Client: The target is a DUF3892 domain-containing protein from Alcaligenes: MAVSHHMPNDEGPNKNFMRWQMIEVAYVTKDMRRDPYERITHLGGAGWQRSQPDVVQQIEQGQEDYYILLDGIPAKLIVALSRFGAKYLKTELEVEEPHILLSLPSQAG

The starting design is a 93-residue minibinder: VPGETRKERIRRAFEQSMLPIFTTRARMAERLAADPSMTDGNLRLMLENADQHLRFLRGWRSRAAKRLYRRVLRIRARVRRVLAEQRARRAAQ

Here is the predicted structure of the unmutated complex.
Amino acid sequence: MAVSHHMPNDEGPNKNFMRWQMIEVAYVTKDMRRDPYERITHLGGAGWQRSQPDVVQQIEQGQEDYYILLDGIPAKLIVALSRFGAKYLKTELEVEEPHILLSLPSQAG
Amino acid sequence: VPGETRKERIRRAFEQSMLPIFTTRARMAERLAADPSMTDGNLRLMLENADQHLRFLRGWRSRAAKRLYRRVLRIRARVRRVLAEQRARRAAQ
């Protein structure tokens, strides 16, 4: 699997091409009217907040990688496809329903 | 792995998923460190990336992870040297 399609030789480096840092998700906002696969509306952390679809797009395009901390231990976020055809986020630890990710605080705290 | 705690399982899963990614990024960082077109800003961003990667890699137990940790240390040292040389050349002009 190719890690990046941005080569320095093609256009010269820019900051977005070379930003390979993992992003910590500290909280998720939730719409409890939605089923669990789509319940998370936004993800956020220190100085940032982004909608779930935008995070999905960034992961799928290889632009950013995200993780959470479980008692100080990182767990990577991945994009999954629900049995209803919707793309959603979960950690690599959950089988299907993103119960670990849903257990994060609802706001920076 | 028999006798492994839940925390150890979680840690191992992350190591397994991220080790190839960090390895690929290290290989590319080595190429970029040798690229004469790299600006001071580019090189400083490479140092930030290396520092974060080292924080994740610290304490990972596999031989591959320990090799990668040392590889990233060497990359950071090289990038620091390149940045210092670029600054010295500008100061002399």

How does it sit?

Consultant: Every structure and outcome here is computed, and none is measured. On the binder's first helix, Lys7, Ile10 and Arg11 meet target Ile73, while Phe14 lies against target Met22, Pro74, Ala75 and Lys76. Binder Arg25 engages target Trp20 and Asp65. The second helix covers target Met18 and sets Phe56 against target Met22, Tyr67 and Pro74.

Client: Take binder replacements one step at a time. True or false: tyrosine in place of Asp35, with tryptophan in place of Phe56, strengthens predicted binding.

Consultant: False; predicted binding gets far weaker. Asp35 is a loop residue without a lasting target contact, whereas Phe56 sits in the interface. The variant cannot be placed reliably, so its contacts cannot tell us which replacement is responsible.

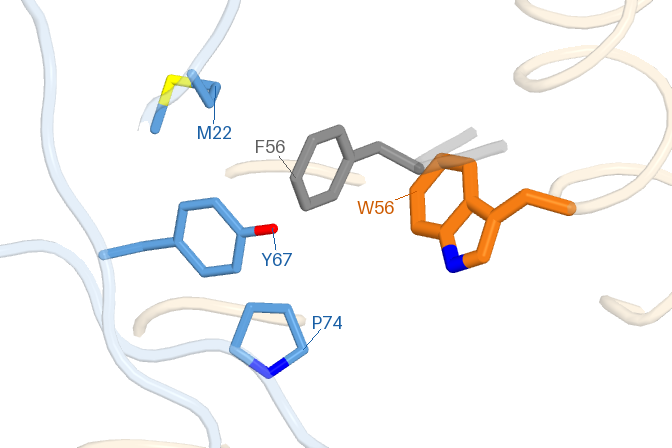
Tryptophan (new side chain, orange) in place of Phe56 (old, gray), overlaid on the earlier pose beside target Met22, Tyr67 and Pro74 (blue). These views use one predicted model apiece and draw its polar contacts as dashes; the text follows the consensus of the predictions, so the two can differ.

Client: Should lysine in place of Ile21, with tyrosine in place of Thr24, count as a predicted gain?

Consultant: Yes, it gains predicted binding, and both carry forward. On the first helix, Ile21 only grazes target Lys76, but Lys21 lies along target Trp20 and forms a salt bridge with Asp65. The pose shifts: binder Met18 and Phe22 reach target Trp20, and binder Arg25 trades its bonds to target Asp65 and the Trp20 backbone for one to the Phe17 backbone. Lysine's greasy stem and charged tip plausibly suit this site. Neither residue at 24 makes steady contact, though its contribution isn't separated.

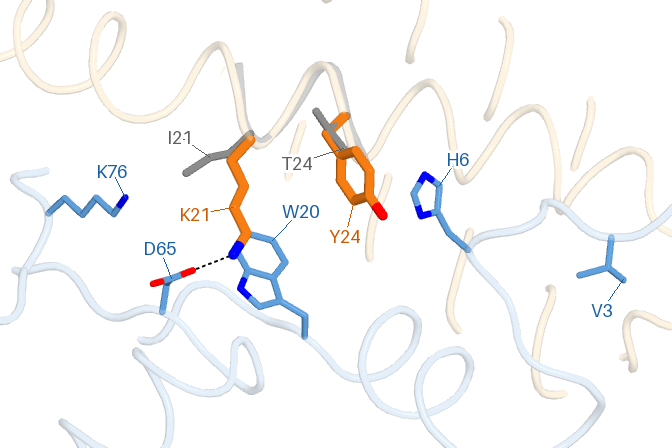
Lysine in place of Ile21 and tyrosine in place of Thr24, with target Trp20, Asp65 and Lys76.

Client: Does phenylalanine in place of Arg11, with isoleucine in place of Phe14, raise, lower or preserve predicted binding?

Consultant: It lowers it sharply, leaving no dependable modelled pose. In the running best, these first-helix residues cover target Met22 and Ile73 through Lys76. Branched isoleucine may be a poor substitute for a broad ring, but either replacement could be responsible.

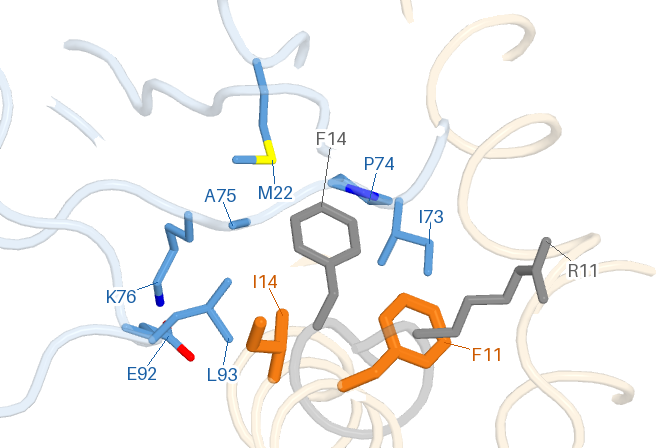
Phenylalanine in place of Arg11 and isoleucine in place of Phe14, with target Met22 and Ile73 through Lys76.

Client: Is valine in place of Ala13 likely to be harmful?

Consultant: No, it is predicted to be beneficial, and it joins the running best. From the first helix, alanine hardly reaches target Glu92 and Leu93. Valine rests against both, and binder Ile10 gains target Leu70. The added methyl groups probably fill spare room.

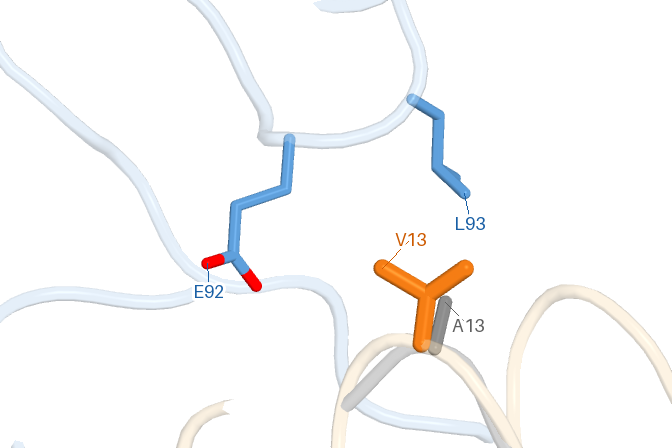
Valine in place of Ala13, with target Glu92 and Leu93.

Client: With valine in place of Met38 and serine in place of Phe56, is this a poorer predicted binder than the running best?

Consultant: Yes, a far poorer one in the prediction. Loop position 38 loses target Met18, and Ser56 leaves target Met22, Tyr67 and Pro74. Binder Gln52 also lets go of target Met22. Both shorter side chains give up hydrophobic contact, which probably explains the loss.

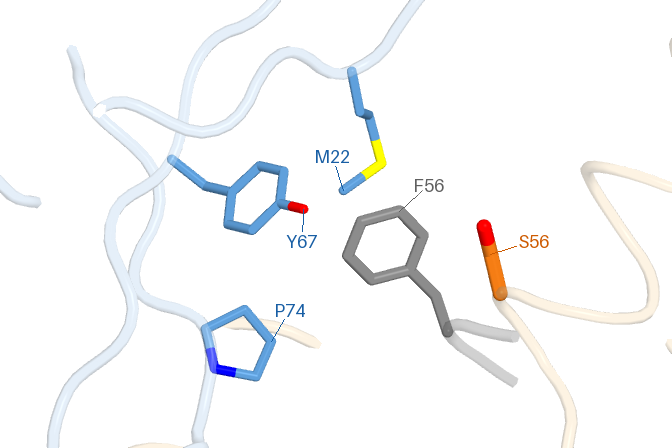
Serine in place of Phe56, with target Met22, Tyr67 and Pro74.

Client: Does tyrosine in place of Phe22 do anything to predicted binding at all?

Consultant: Yes, it weakens predicted binding. This first-helix ring leaves target Trp20 and only brushes target Met22. The pose shifts, binder Met18 and Lys21 lose Trp20 too, and Lys21 approaches the similarly charged target Lys76. The added hydroxyl seems hard to accommodate in that nonpolar cluster.

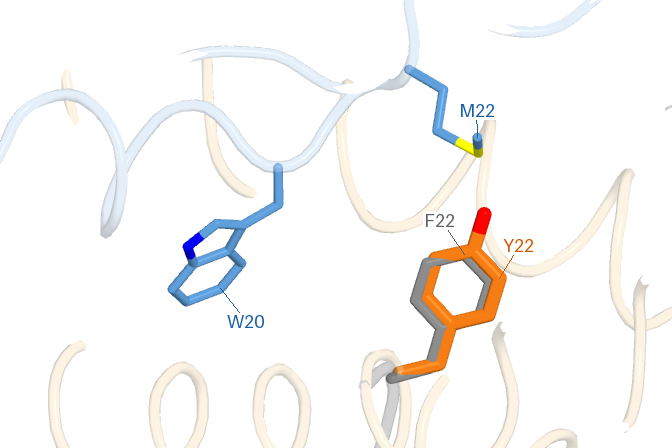
Tyrosine in place of Phe22, with target Trp20 and Met22.

Client: True or false: methionine in place of Trp60, with proline in place of Arg63, strengthens predicted binding.

Consultant: True, predicted binding improves, and both are kept. Position 60 is in a loop and 63 in the third helix, and neither holds the target before or after. Binder Asn49 moves its hydrogen bond from the backbone of target Trp20 to that of target Met18, but the contacts don't really explain the gain.

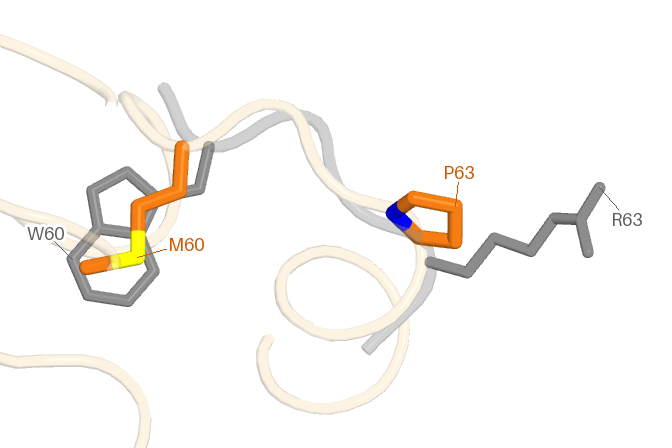
Methionine in place of Trp60 and proline in place of Arg63, with no target residue near enough to draw.

Client: Should leucine in place of Arg11, with proline in place of Arg25, be considered a predicted gain?

Consultant: No, it loses a great deal of predicted binding. Leu11 still meets target Ile73. Pro25 keeps target Trp20 but loses both the packing and the backbone hydrogen bond with target Phe17, while binder Lys21 nears target Lys76. Proline may also distort the first helix, making it the likelier culprit.

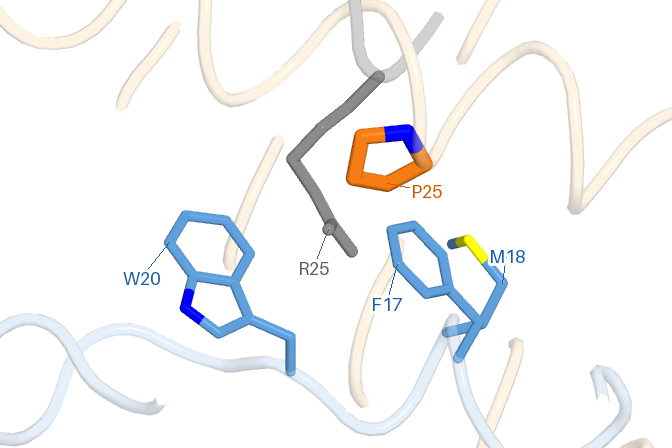
Proline in place of Arg25, with target Phe17, Met18 and Trp20.

Client: Tell me whether arginine in place of Lys21, with arginine in place of Glu48, raises, lowers or preserves predicted binding.

Consultant: It lowers predicted binding. Arg21 keeps the salt bridge to target Asp65 and bonds to the target's Gly62 backbone, but leaves Trp20 and sits near positive Lys76. Binder Met18 and Phe22 lose Trp20 as well. Position 48, on the second helix, has no steady partner either way. The salt bridge alone appears insufficient.

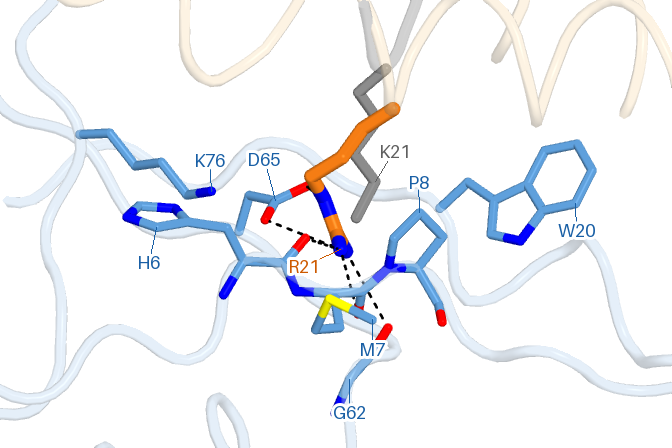
Arginine in place of Lys21, with target Trp20, Gly62, Asp65 and Lys76.

Client: Is tryptophan in place of Phe56, by itself, likely to be harmful?

Consultant: Yes, it is predicted to be harmful. The larger ring still covers target Met22, Tyr67 and Pro74, but binder Gln52 loses its packing against target Met22, and binder His53 loses target Trp20. The extra bulk probably displaces these second-helix neighbours.

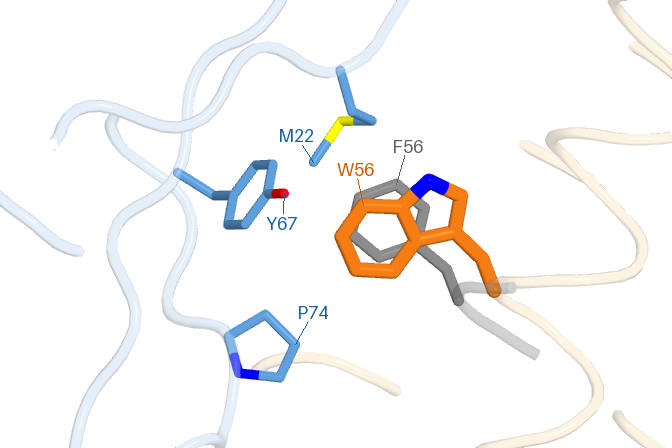
Tryptophan in place of Phe56, with target Met22, Tyr67 and Pro74.

Client: Does alanine in place of Lys7 make a poorer predicted binder than the running best?

Consultant: No, a roughly equivalent one in the prediction. Lys7, early in the first helix, leans on target Asp71 and Ile73, while alanine only skims Ile73. Those contacts seem dispensable, though the running best keeps lysine.

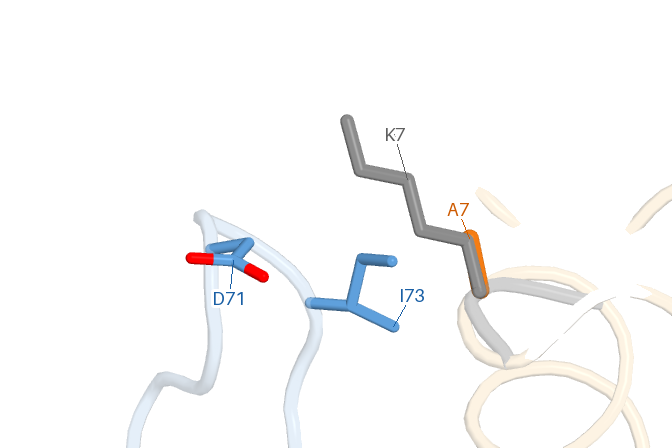
Alanine in place of Lys7, with target Asp71 and Ile73.

Client: Does tryptophan in place of Arg11, with phenylalanine in place of binder Met18, do anything at all?

Consultant: Yes, it weakens predicted binding. Trp11 adds target Pro74 to Ile73, and Phe18 trades target Trp20 for Asp65. Between them on the first helix, Phe14 loses target Ala75 and Lys76, and Ser17 loses its bond to Lys76. The bulkier pair may crowd this face.

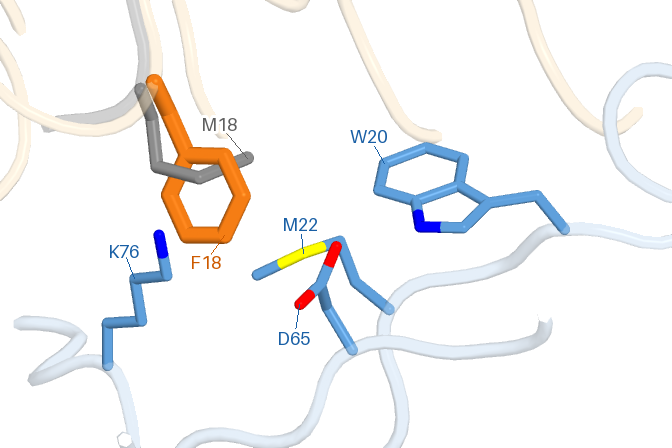
Phenylalanine in place of binder Met18, with target Trp20, Met22, Asp65 and Lys76.

Client: True or false: alanine in place of Ser17, with tyrosine in place of Leu45, strengthens predicted binding.

Consultant: False; predicted binding gets weaker. Alanine lacks the hydroxyl that bonds to target Lys76 and Glu92, and second-helix position 45 moves from target Met18 to Gln21. The pose shifts, taking binder Met18, Lys21 and Phe22 off target Trp20. Either replacement could drive this.

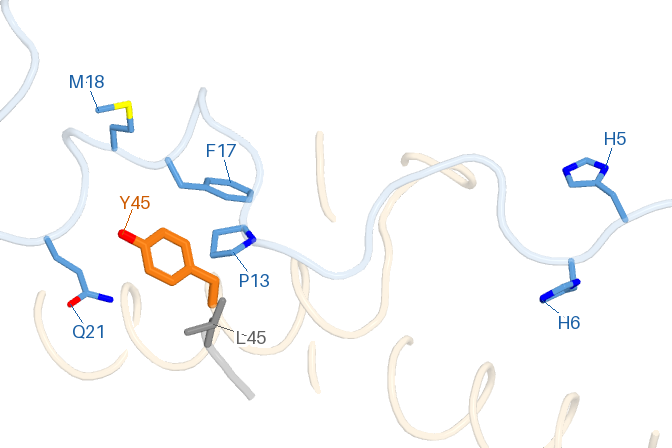
Tyrosine in place of Leu45, with target Phe17, Met18 and Gln21.

Client: Should leucine in place of Lys21, with leucine in place of Asn42, count as a predicted gain?

Consultant: No, it loses predicted binding. Uncharged Leu21 holds neither target Asp65 nor Trp20. On the second helix, Asn42 rests against target Met18, whereas leucine only grazes it and Lys15. Binder Met18 and Phe22 slip off target Trp20 as the pose moves. This fits an anchoring role for lysine without isolating it.

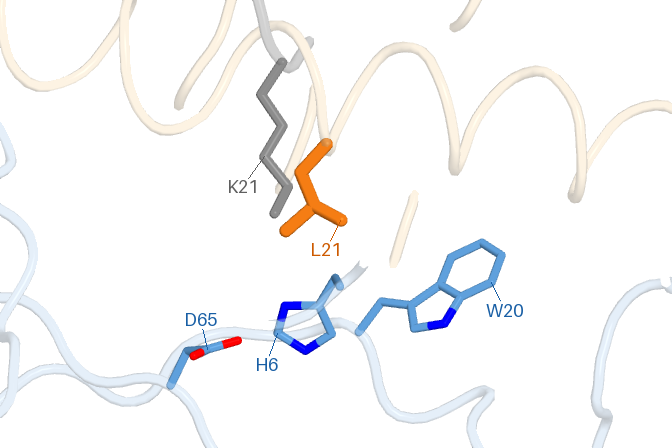
Leucine in place of Lys21, with target Trp20 and Asp65.

Client: Is asparagine in place of Val13, with isoleucine in place of Phe14, likely to be harmful?

Consultant: Yes, it is predicted to be very harmful, and no trustworthy pose emerges. The pair removes the valine beside target Glu92 and Leu93 and the ring spanning target Met22 and Pro74 through Lys76. Lost nonpolar packing is a plausible cause.

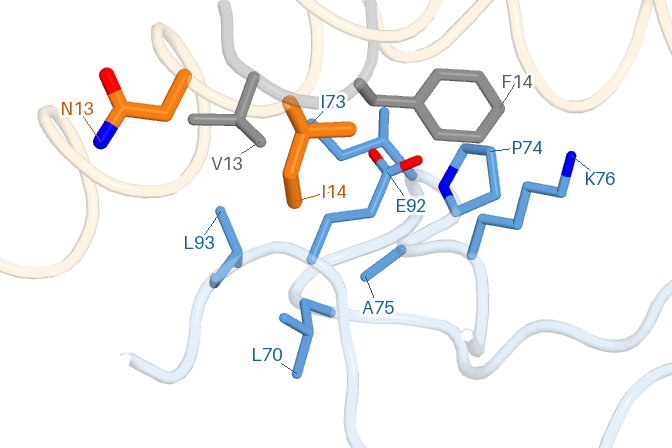
Asparagine in place of Val13 and isoleucine in place of Phe14, with target Pro74, Lys76, Glu92 and Leu93.

Client: With phenylalanine in place of Arg11 and methionine in place of Phe56, is this a poorer predicted binder than the running best?

Consultant: Yes, it is modelled as poorer. Phe11 retains target Ile73, and Met56 retains target Met22, Tyr67 and Pro74. Yet binder Met18, Lys21 and Phe22 all lose target Trp20. The local contacts don't explain that rearrangement.

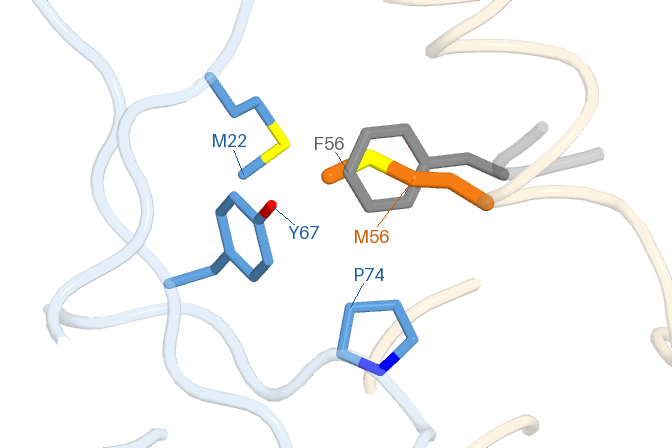
Methionine in place of Phe56, with target Met22, Tyr67 and Pro74.

Client: Does tyrosine in place of Val13, with valine in place of Phe56, raise, lower or preserve predicted binding?

Consultant: It lowers predicted binding greatly. Tyr13 keeps target Leu93 but loses Glu92, and binder Arg6 loses its salt bridge to target Asp71. Val56 scarcely reaches target Met22 and misses Tyr67 and Pro74. Valine looks too short, though tyrosine may contribute.

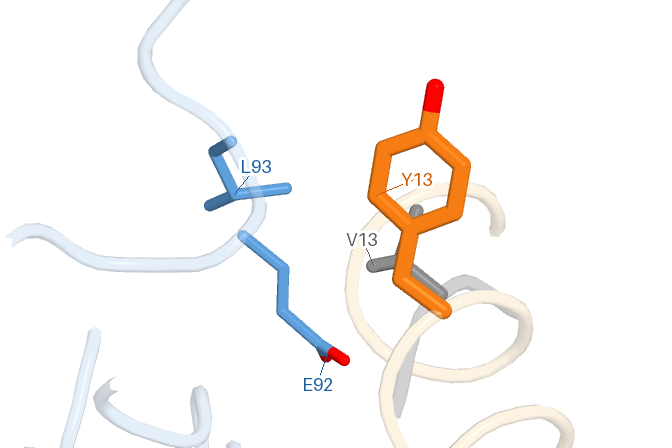
Tyrosine in place of Val13, with target Glu92 and Leu93.

Client: Does methionine in place of Phe22, with histidine in place of Leu32, change anything?

Consultant: Yes, it weakens predicted binding. On the first helix, His32 still meets target Phe17, but position 22 loses target Trp20. In the shifted pose, binder Lys21 also leaves Trp20, and binder Arg25 leaves Phe17. Losing the ring may loosen that cluster, although histidine's share is unknown.

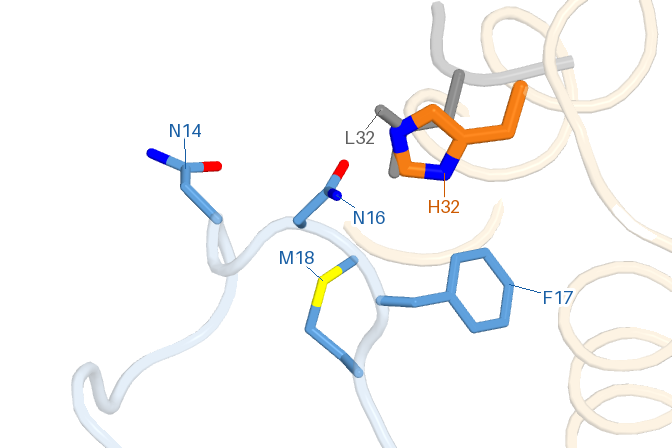
Histidine in place of Leu32, with target Phe17 and Met18.

Client: True or false: methionine in place of Phe14, with phenylalanine in place of Arg25, strengthens predicted binding.

Consultant: False; predicted binding gets far weaker, and the binder's placement is uncertain. Methionine lacks the flat ring that covers target Met22 and Pro74 through Lys76, and phenylalanine cannot supply arginine's hydrogen bond to the target's Phe17 backbone. Either loss could matter.

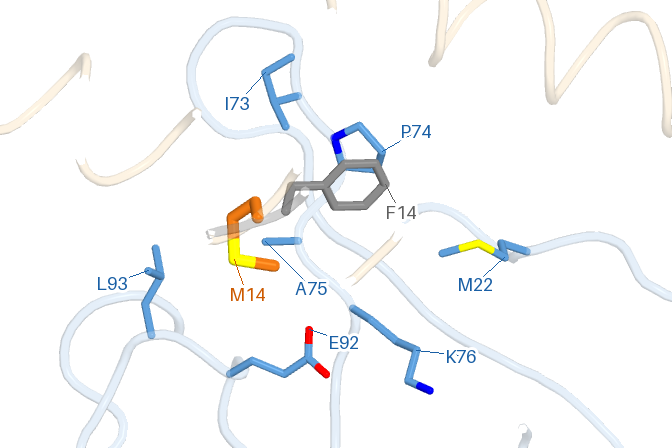
Methionine in place of Phe14, with target Met22, Pro74, Ala75 and Lys76.

Client: Which design comes out best overall?

Consultant: The one carrying Val13, Lys21, Tyr24, Met60 and Pro63. It is predicted to bind far better than the start, with a confidently modelled interface. Its sequence is: VPGETRKERIRRVFEQSMLPKFTYRARMAERLAADPSMTDGNLRLMLENADQHLRFLRGMRSPAAKRLYRRVLRIRARVRRVLAEQRARRAAQ

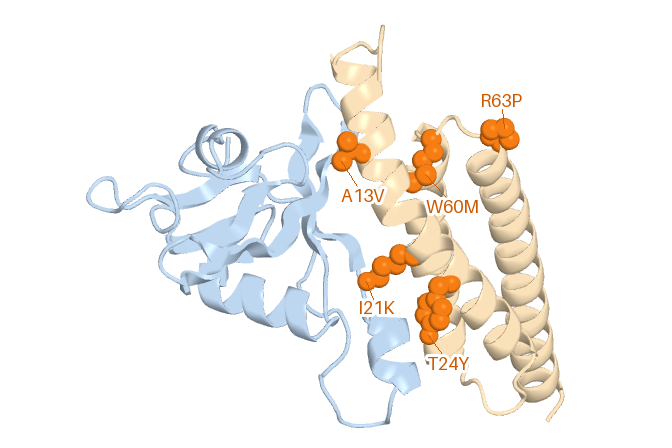
The final complex, with the target pale blue, the binder pale orange and side chains that differ from the start as orange spheres.

Client: What does this target want from a binder?

Consultant: The predictions favor phenylalanine at binder positions 14 and 56, around target Met22 and Pro74, and a compact valine at 13 against target Glu92 and Leu93. They favor binder Met18, Lys21 and Phe22 gathered around target Trp20, with the lysine also pairing with target Asp65. The best design also keeps hydrogen bonds from binder Ser17 and Arg25, and covers target Met18 with binder Met38, Asn42, Leu45 and Met46. Away from the interface, binder Met60 and Pro63 are favored as a pair, for unclear reasons.

The clearest things to avoid are tyrosine at 22 and tryptophan at 56, since each alone lowers predicted binding. Paired replacements also argue, less directly, against small residues at 56, losing the ring at 14, proline at 25 and exchanging Lys21. Extra hydrophobic bulk is no general remedy: the predictions favor side chains that fit while leaving their neighbours' contacts intact.